# Substitutions in a helical minibinder against a lysozyme inhibitor

The target was a membrane-bound inhibitor of C-type lysozyme from Hyphomicrobiales, possibly just one domain of it: MTKTLCRTTSGLLAGALLIAAGPAFADATAHYTCKNGLTFVAAFTTTPGSVALAFADGRKVTLPQAVSADGGRYVKGKTEFWIKGQGGTLTRAGKTTNCQASN

The starting design was a 76-residue minibinder: MSPENEKKAFKVFQIYHGLSNDVLKTDAKIAELEEEYAETGSEKVAEKIRKNLEIKKILQEKMKPVYELLQEIKAQ

Structure prediction before any mutation:
Amino acid sequence: MTKTLCRTTSGLLAGALLIAAGPAFADATAHYTCKNGLTFVAAFTTTPGSVALAFADGRKVTLPQAVSADGGRYVKGKTEFWIKGQGGTLTRAGKTTNCQASN
Amino acid sequence: MSPENEKKAFKVFQIYHGLSNDVLKTDAKIAELEEEYAETGSEKVAEKIRKNLEIKKILQEKMKPVYELLQEIKAQ
């Protein structure tokens, strides 16, 4: 007696996934251009505070909110993203560039 | 989301984020004061803790309507 090794997944459930739970959406989104030529989309969430950075080359990083003396600060390891108004900075491995939101 | 709503959400988010950062600062201060109270038993330190807990409550109350507005913009 042999067991069936192949499983077929119904495509009907794909529609329900797009409608019902939905993926977690950003609470706010901003598009940044930096002096070093870097561009990325920042997707901010509030609960918990975090930002997902999506770079033009397809790389993504998610940074939790950290306490800041001024503006907003998001830090993970050697990566820091700081924002205030339309401005911000991105630091990676000790190198910092100034960035501007286009919103 | 429309470009107009994206701009609006970003502005409201910055208000929310400022209040959220103030809560983080207040929690850090409370944690520092709780360590000092454990070492000293000071009634002055205990009063500072109570004062900071009230500040945190006020900040969280202010955050609720801002969060609700942000969710409303997202739903449009």

The site spanned several target strands and their neighboring loops. Binder helix 1 ran from target Ala30 and Phe44, past Tyr74, to the loop carrying Gln65 through Ser68, while helix 2 met target Ala26, Asp27 and Thr46.

All structures and effects described here came from computation, not from experiment. Each mutant was compared with the parent sequence, meaning the best design up to that point, and its substitutions were kept only where stated.

## The binding face of helix 1

The first mutant changed Tyr16 to Trp and Ala28 to Glu. The tyrosine had rested on target Thr46, while the alanine had no consistent partner. Predicted binding was improved, and this became the parent sequence. Trp16 covered target Gly49 as well as Thr46, and Glu28 reached target Val67. Either the broader ring or the longer side chain could have helped by burying more surface.

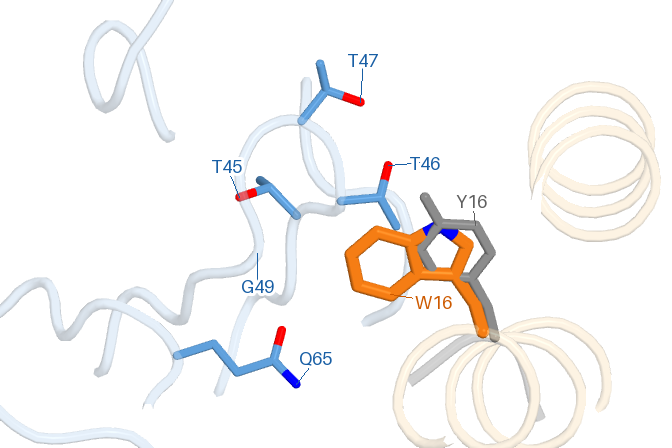
Tyr16 to Trp near target Thr46 and Gly49, with the old side chain gray, the new one orange and target residues blue. Here and below, any dashes link polar atoms that lie close in one sampled model; the description keeps to bonds found in a majority of the models.

Phe10 to Tyr was paired with Asn21 to Asp. Phe10 had lain against target Ala30 and Phe44, and Asn21 had hydrogen-bonded to the backbone of target Ser68. The calculation strongly disfavored this mutant. Tyr10 added hydrogen bonds to target Tyr32 and Gly85, and Asp21 kept the Ser68 bond, but binder Trp16 and His17 lost contacts. Burying a hydroxyl or a charge may have cost more than the new bonds returned.

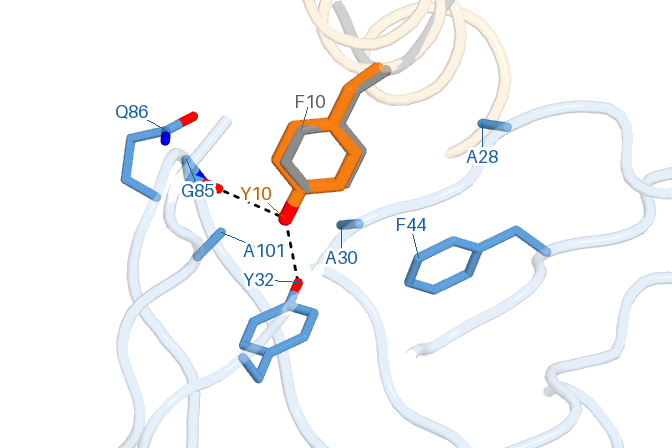
Phe10 to Tyr among target Ala30, Tyr32, Phe44 and Gly85.

Leu24 to Pro and Glu28 to Gln altered residues that had touched target Gln65 through Val67 and Val67 alone, respectively. The mutant came out behind in the prediction. Pro24 retained only Val67, and Gln28 had no lasting contact. Proline offers less reach than leucine and lacks a backbone NH, so it may also have strained the helix.

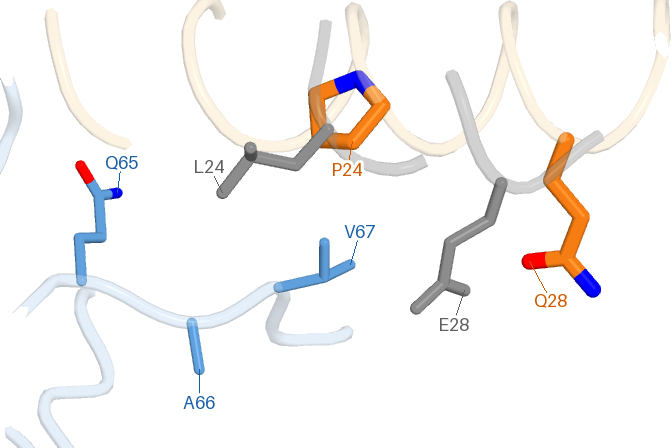
Leu24 to Pro and Glu28 to Gln beside target Gln65, Ala66 and Val67.

Phe13 to Trp replaced a ring nestled among target Ala28, Phe44 and Thr46, while Leu24 to Tyr replaced the leucine on the target's Gln65 loop. The pair was predicted to bind far worse. No reliable binding arrangement emerged, so crowding by either larger side chain was only a possible explanation.

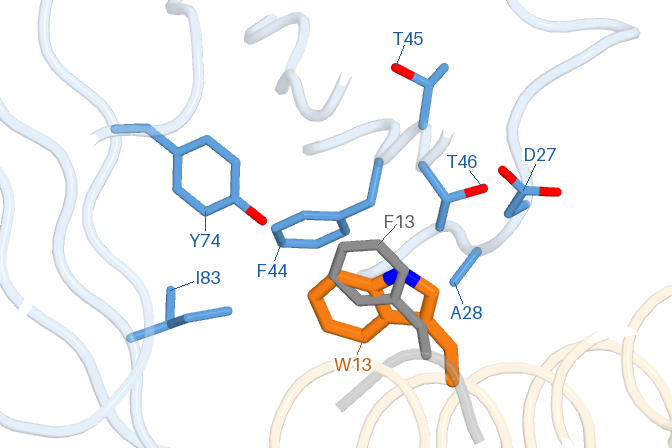
Phe13 to Trp near target Ala28, Phe44 and Thr46.

Phe13 to Arg changed the same ring, together with Ser20 to Asp, which replaced a hydrogen-bond partner of target Gln65. These substitutions were predicted to destabilize the complex severely. Again the binder could not be placed with confidence. A charge in place of phenylalanine probably suited the largely nonpolar patch poorly, though Asp20 may have contributed.

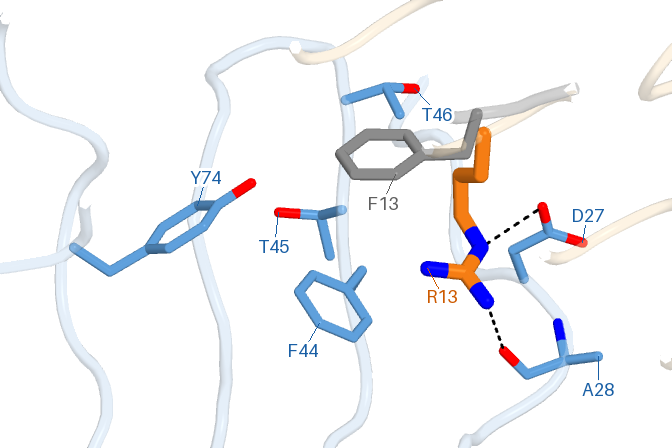
Phe13 to Arg near target Ala28, Phe44 and Thr46.

## The Ser68 loop and the flanks of the site

Asn21 to Glu and Gln71 to Glu put acids where amides had hydrogen-bonded to target Ser68 and Asp27, respectively. Predicted binding was sharply reduced. Glu21 kept the Ser68 bond and added target Val67, but binder Trp16 and His17 lost contacts, and Glu71 sat near the negative Asp27. A shifted helix, charge repulsion or both could have been responsible.

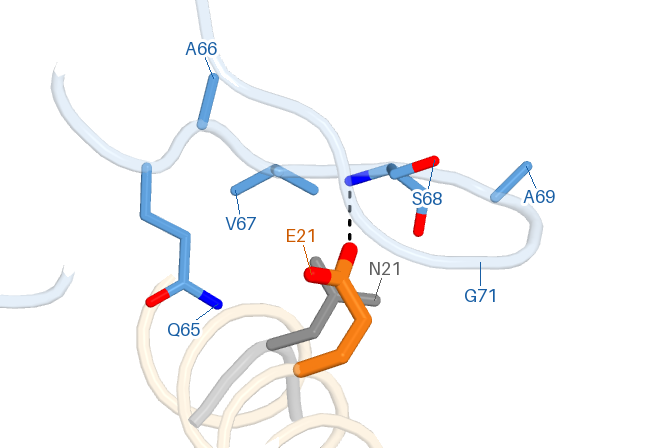
Asn21 to Glu beside target Val67 and Ser68.

Ala9 to Leu and Glu28 to Met changed residues touching target Ala28 and Val67, respectively. Predicted binding was essentially unchanged. Each new side chain kept the same partner, suggesting that extra hydrophobic bulk found little to bury and that binder position 28 did not need a charge.

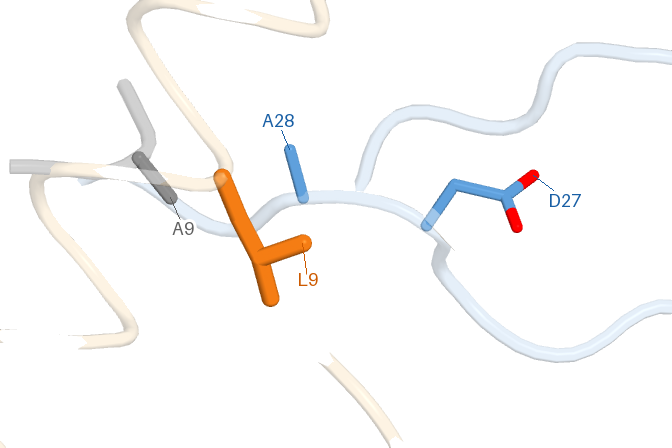
Ala9 to Leu near target Asp27 and Ala28.

Next came Gln14 to Leu with His17 to Trp. Gln14 had hydrogen-bonded to the backbone of target Gly85. His17 had bonded to target Gln65 and Tyr74 while lying against Gly72 and Ile83. The calculation disfavored the pair. Trp17 spread across more of the target, including Ser68, Gly71 and Arg73, but lost Ile83 and the Gln65 bond, and Leu14 could not bond to Gly85. Wider contact apparently did not repay those losses.

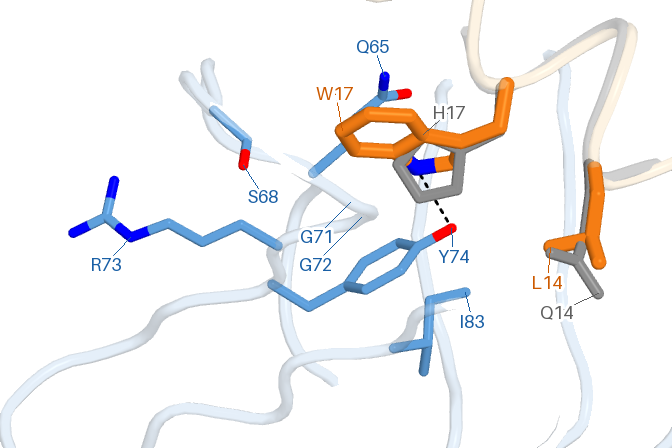
His17 to Trp and Gln14 to Leu near target Gln65, Gly72, Tyr74 and Ile83.

Ala9 to Ser accompanied Tyr67 to Trp, at positions that had rested on target Ala28 and Thr46, respectively. The mutant came out about level in the prediction. Ser9 only grazed the target, and Trp67 gained a hydrogen bond to Thr46, while binder Lys74 lost contacts with target Ala26 and Asp27. Gains and losses may have canceled.

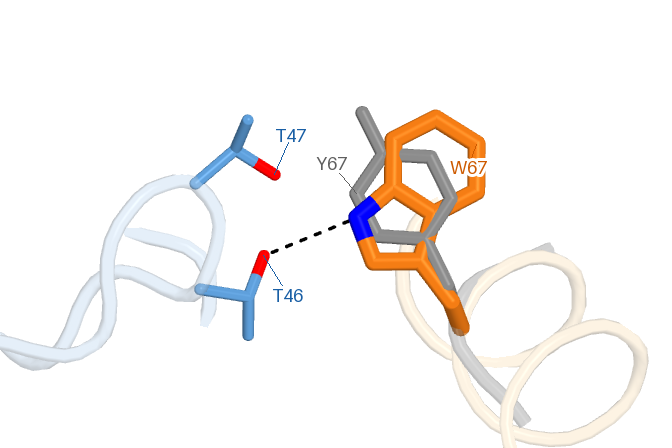
Tyr67 to Trp beside target Thr46 and Thr47.

Asn21 to Gln lengthened the partner of target Ser68, and Glu28 to Tyr put a ring where glutamate had met target Val67. This mutant was predicted to bind worse. Gln21 bonded to the backbone of target Ala66 as well as Ser68, and Tyr28 stayed on Val67, but binder Trp16, His17 and Leu24 each lost a contact. Like the earlier replacements of Asn21, glutamine may have nudged the helix out of place.

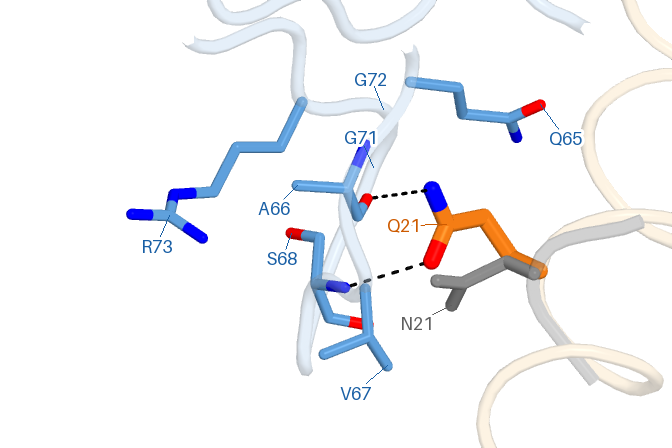
Asn21 to Gln beside target Ala66, Val67 and Ser68.

## Around target Tyr74 and Thr46

His17 to Gln was combined with Ala75 to Ser. The histidine had contacted target Gln65, Gly72, Tyr74 and Ile83, whereas the alanine had no regular partner. The calculation favored this mutant, which became the parent sequence. Gln17 preserved the histidine's contacts, and binder Phe10 and Gln14 now also reached target Ile83. Ser75 made no stable contact, so the likelier explanation was that a flexible amide let the helix settle more closely.

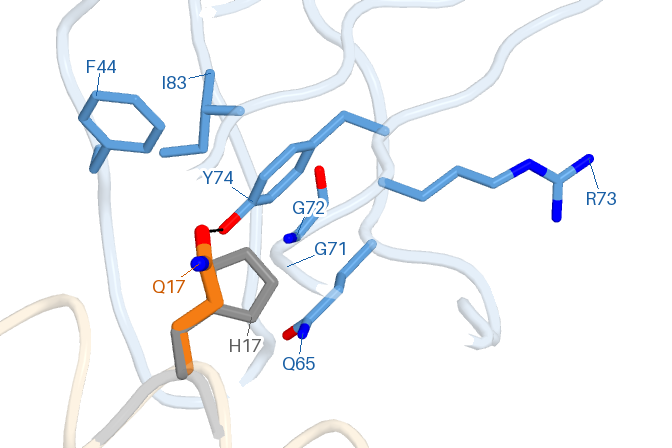
His17 to Gln among target Gln65, Gly72, Tyr74 and Ile83.

Ser20 to Ala removed a hydroxyl bonded to target Gln65, and Tyr67 to Val removed a ring from target Thr46. Predicted binding stayed about the same. Both smaller residues merely brushed the target, while binder Ala9, Phe10 and Trp16 picked up contacts. Neither original interaction seemed essential.

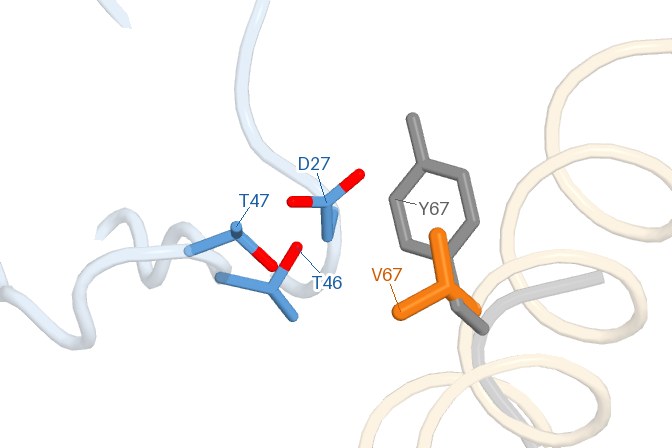
Tyr67 to Val near target Thr46 and Thr47.

Gln17 to His restored the earlier residue beside target Tyr74, while Glu28 to Gly removed a side chain from target Val67. The mutant fell behind in the prediction. His17 kept the glutamine's partners, but binder Phe10 and Gln14 lost target Ile83, and Gly28 made no lasting contact. This fitted a preference for Gln17, although glycine could also have weakened the helix.

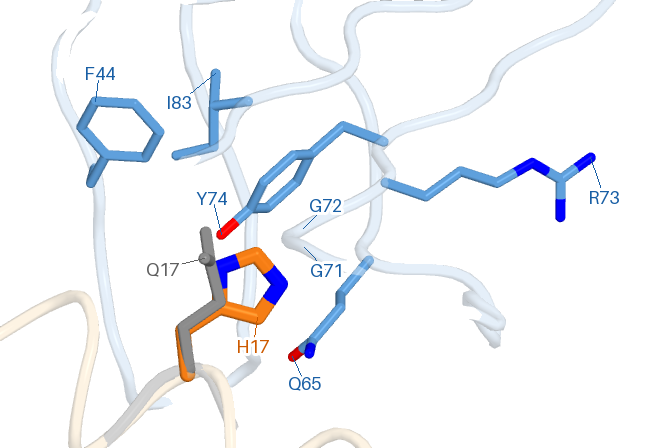
Gln17 to His among target Gln65, Gly72, Tyr74 and Ile83.

## Along target Gln65 to Val67

Leu24 to Val came with Lys25 to Arg. In the current parent sequence, Leu24 had covered target Gln65 and Ala66, and Lys25 had leaned on target Val67. The pair was predicted to bind much worse. Val24 touched only Val67, Arg25 bonded to the backbone of target Ser68, and binder Gln14, Trp16 and Gln17 lost contacts. New hydrogen bonds from binder Gln17 and Asn21 apparently could not offset the disturbed packing.

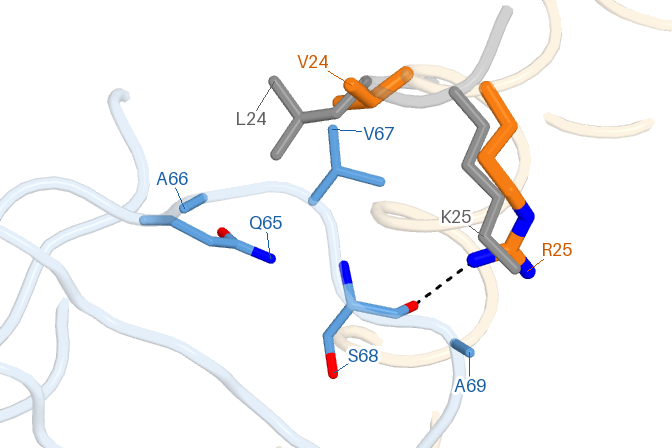
Lys25 to Arg and Leu24 to Val beside target Gln65 through Ser68.

Leu24 to Val appeared again, now with Tyr67 to Arg, replacing the ring on target Thr46. Predicted binding was reduced. Arg67 hydrogen-bonded to target Thr46 and Thr47, but Val24 again left Gln65 and Ala66 for Val67. Because binder position 67 had tolerated other substitutions, the shorter valine was the likelier cause.

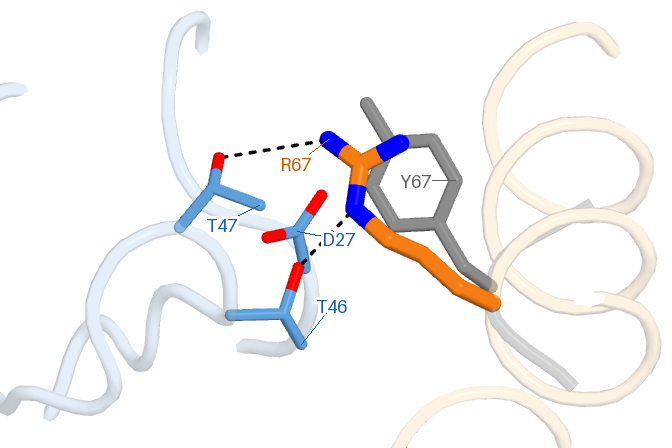
Tyr67 to Arg beside target Thr46 and Thr47.

Glu6 to Asp shortened a residue that had skimmed target Thr29, His31 and Asn103, and Leu24 to Ile reshaped the contact with target Gln65 and Ala66. The calculation disfavored this mutant. Asp6 had no consistent partner, Ile24 traded Ala66 for Val67, and binder Gln17 stopped packing against target Tyr74. Branching next to the backbone, as in valine, probably fitted this loop less well.

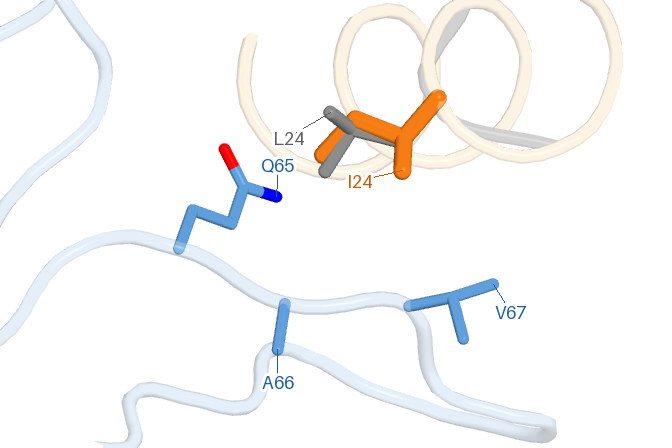
Leu24 to Ile beside target Gln65, Ala66 and Val67.

## Polar contacts with target Tyr74 and Asp27

Gln17 to Arg was paired with Lys74 to Arg. The glutamine had hydrogen-bonded to target Gln65 and Tyr74, and the lysine had bonded to target Ala26 and formed a salt bridge with Asp27. These substitutions were predicted to destabilize the complex. Arg74 kept the bridge, but Arg17 exchanged both bonds for one to the backbone of target Gly71, and binder Phe10 and Gln14 lost target Ile83. Arginine, like tryptophan, may have been too large for position 17.

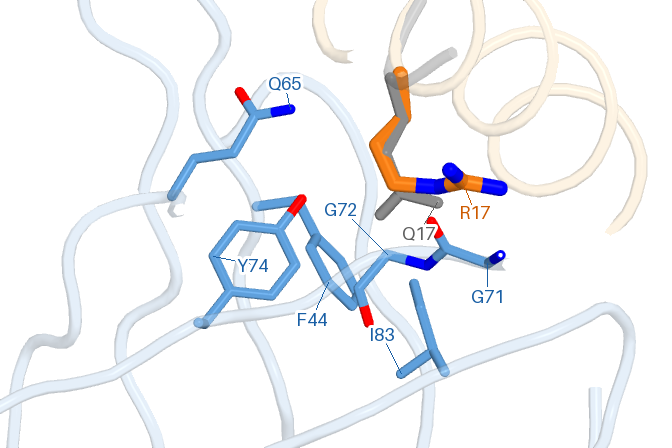
Gln17 to Arg among target Gly71, Gly72, Tyr74 and Ile83.

Glu54 to Ile changed a residue without stable target contact, while Gln71 to Glu again replaced a hydrogen-bond partner of target Asp27. Predicted binding was roughly unchanged. Ile54 also made no lasting contact, and Glu71 again lay near Asp27. The like charges seemed tolerable, which pointed to Asn21 to Glu as the main source of the earlier large loss.

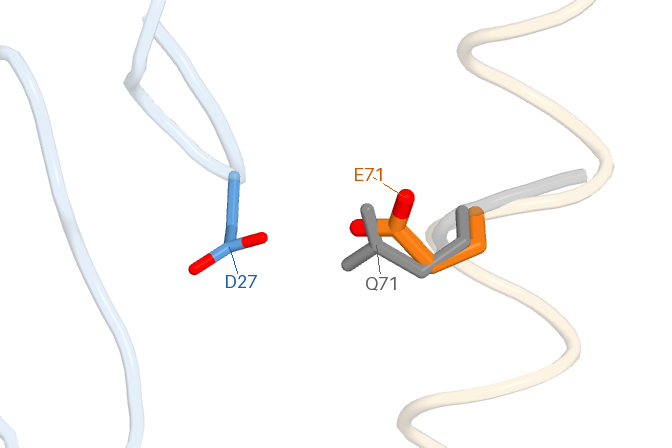
Gln71 to Glu beside target Asp27.

## What the target wants

The best design carried Tyr16 to Trp, His17 to Gln, Ala28 to Glu and Ala75 to Ser, and was predicted to bind far better than the starting design: MSPENEKKAFKVFQIWQGLSNDVLKTDEKIAELEEEYAETGSEKVAEKIRKNLEIKKILQEKMKPVYELLQEIKSQ

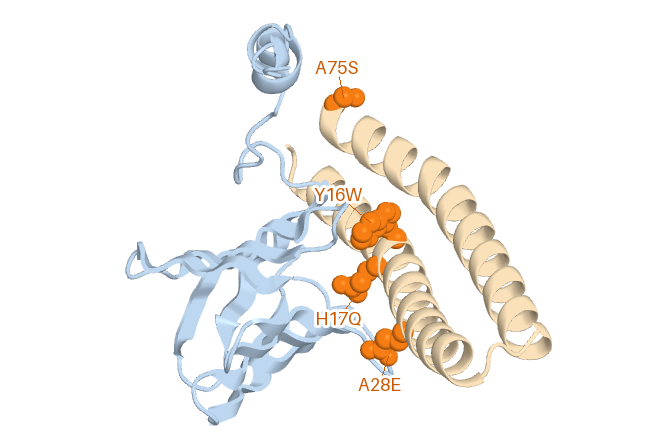
The final complex, with the target pale blue, the binder pale orange and side chains differing from the start as orange spheres.

Substitutions came in pairs, so individual preferences remained inferences. The predictions favored an interface carried by helix 1, with Phe10 and Phe13 around target Phe44, Trp16 over target Thr46 and Gly49, and Leu24 against target Gln65 and Ala66. Among these sat modestly sized amides: Gln14 for target Gly85, Gln17 for target Tyr74 and Asn21 for target Ser68. Binder Glu28 reached target Val67, where methionine seemed to serve too, and binder Lys74 supplied a positive partner for target Asp27. Binder positions 9, 67 and 71 appeared permissive.

The predictions argued against replacing either phenylalanine, enlarging position 17, lengthening or charging position 21, or exchanging Leu24 for proline, tyrosine, valine or isoleucine. Above all, they favored preserving the fit of the whole helix over adding a hydrogen bond at one position.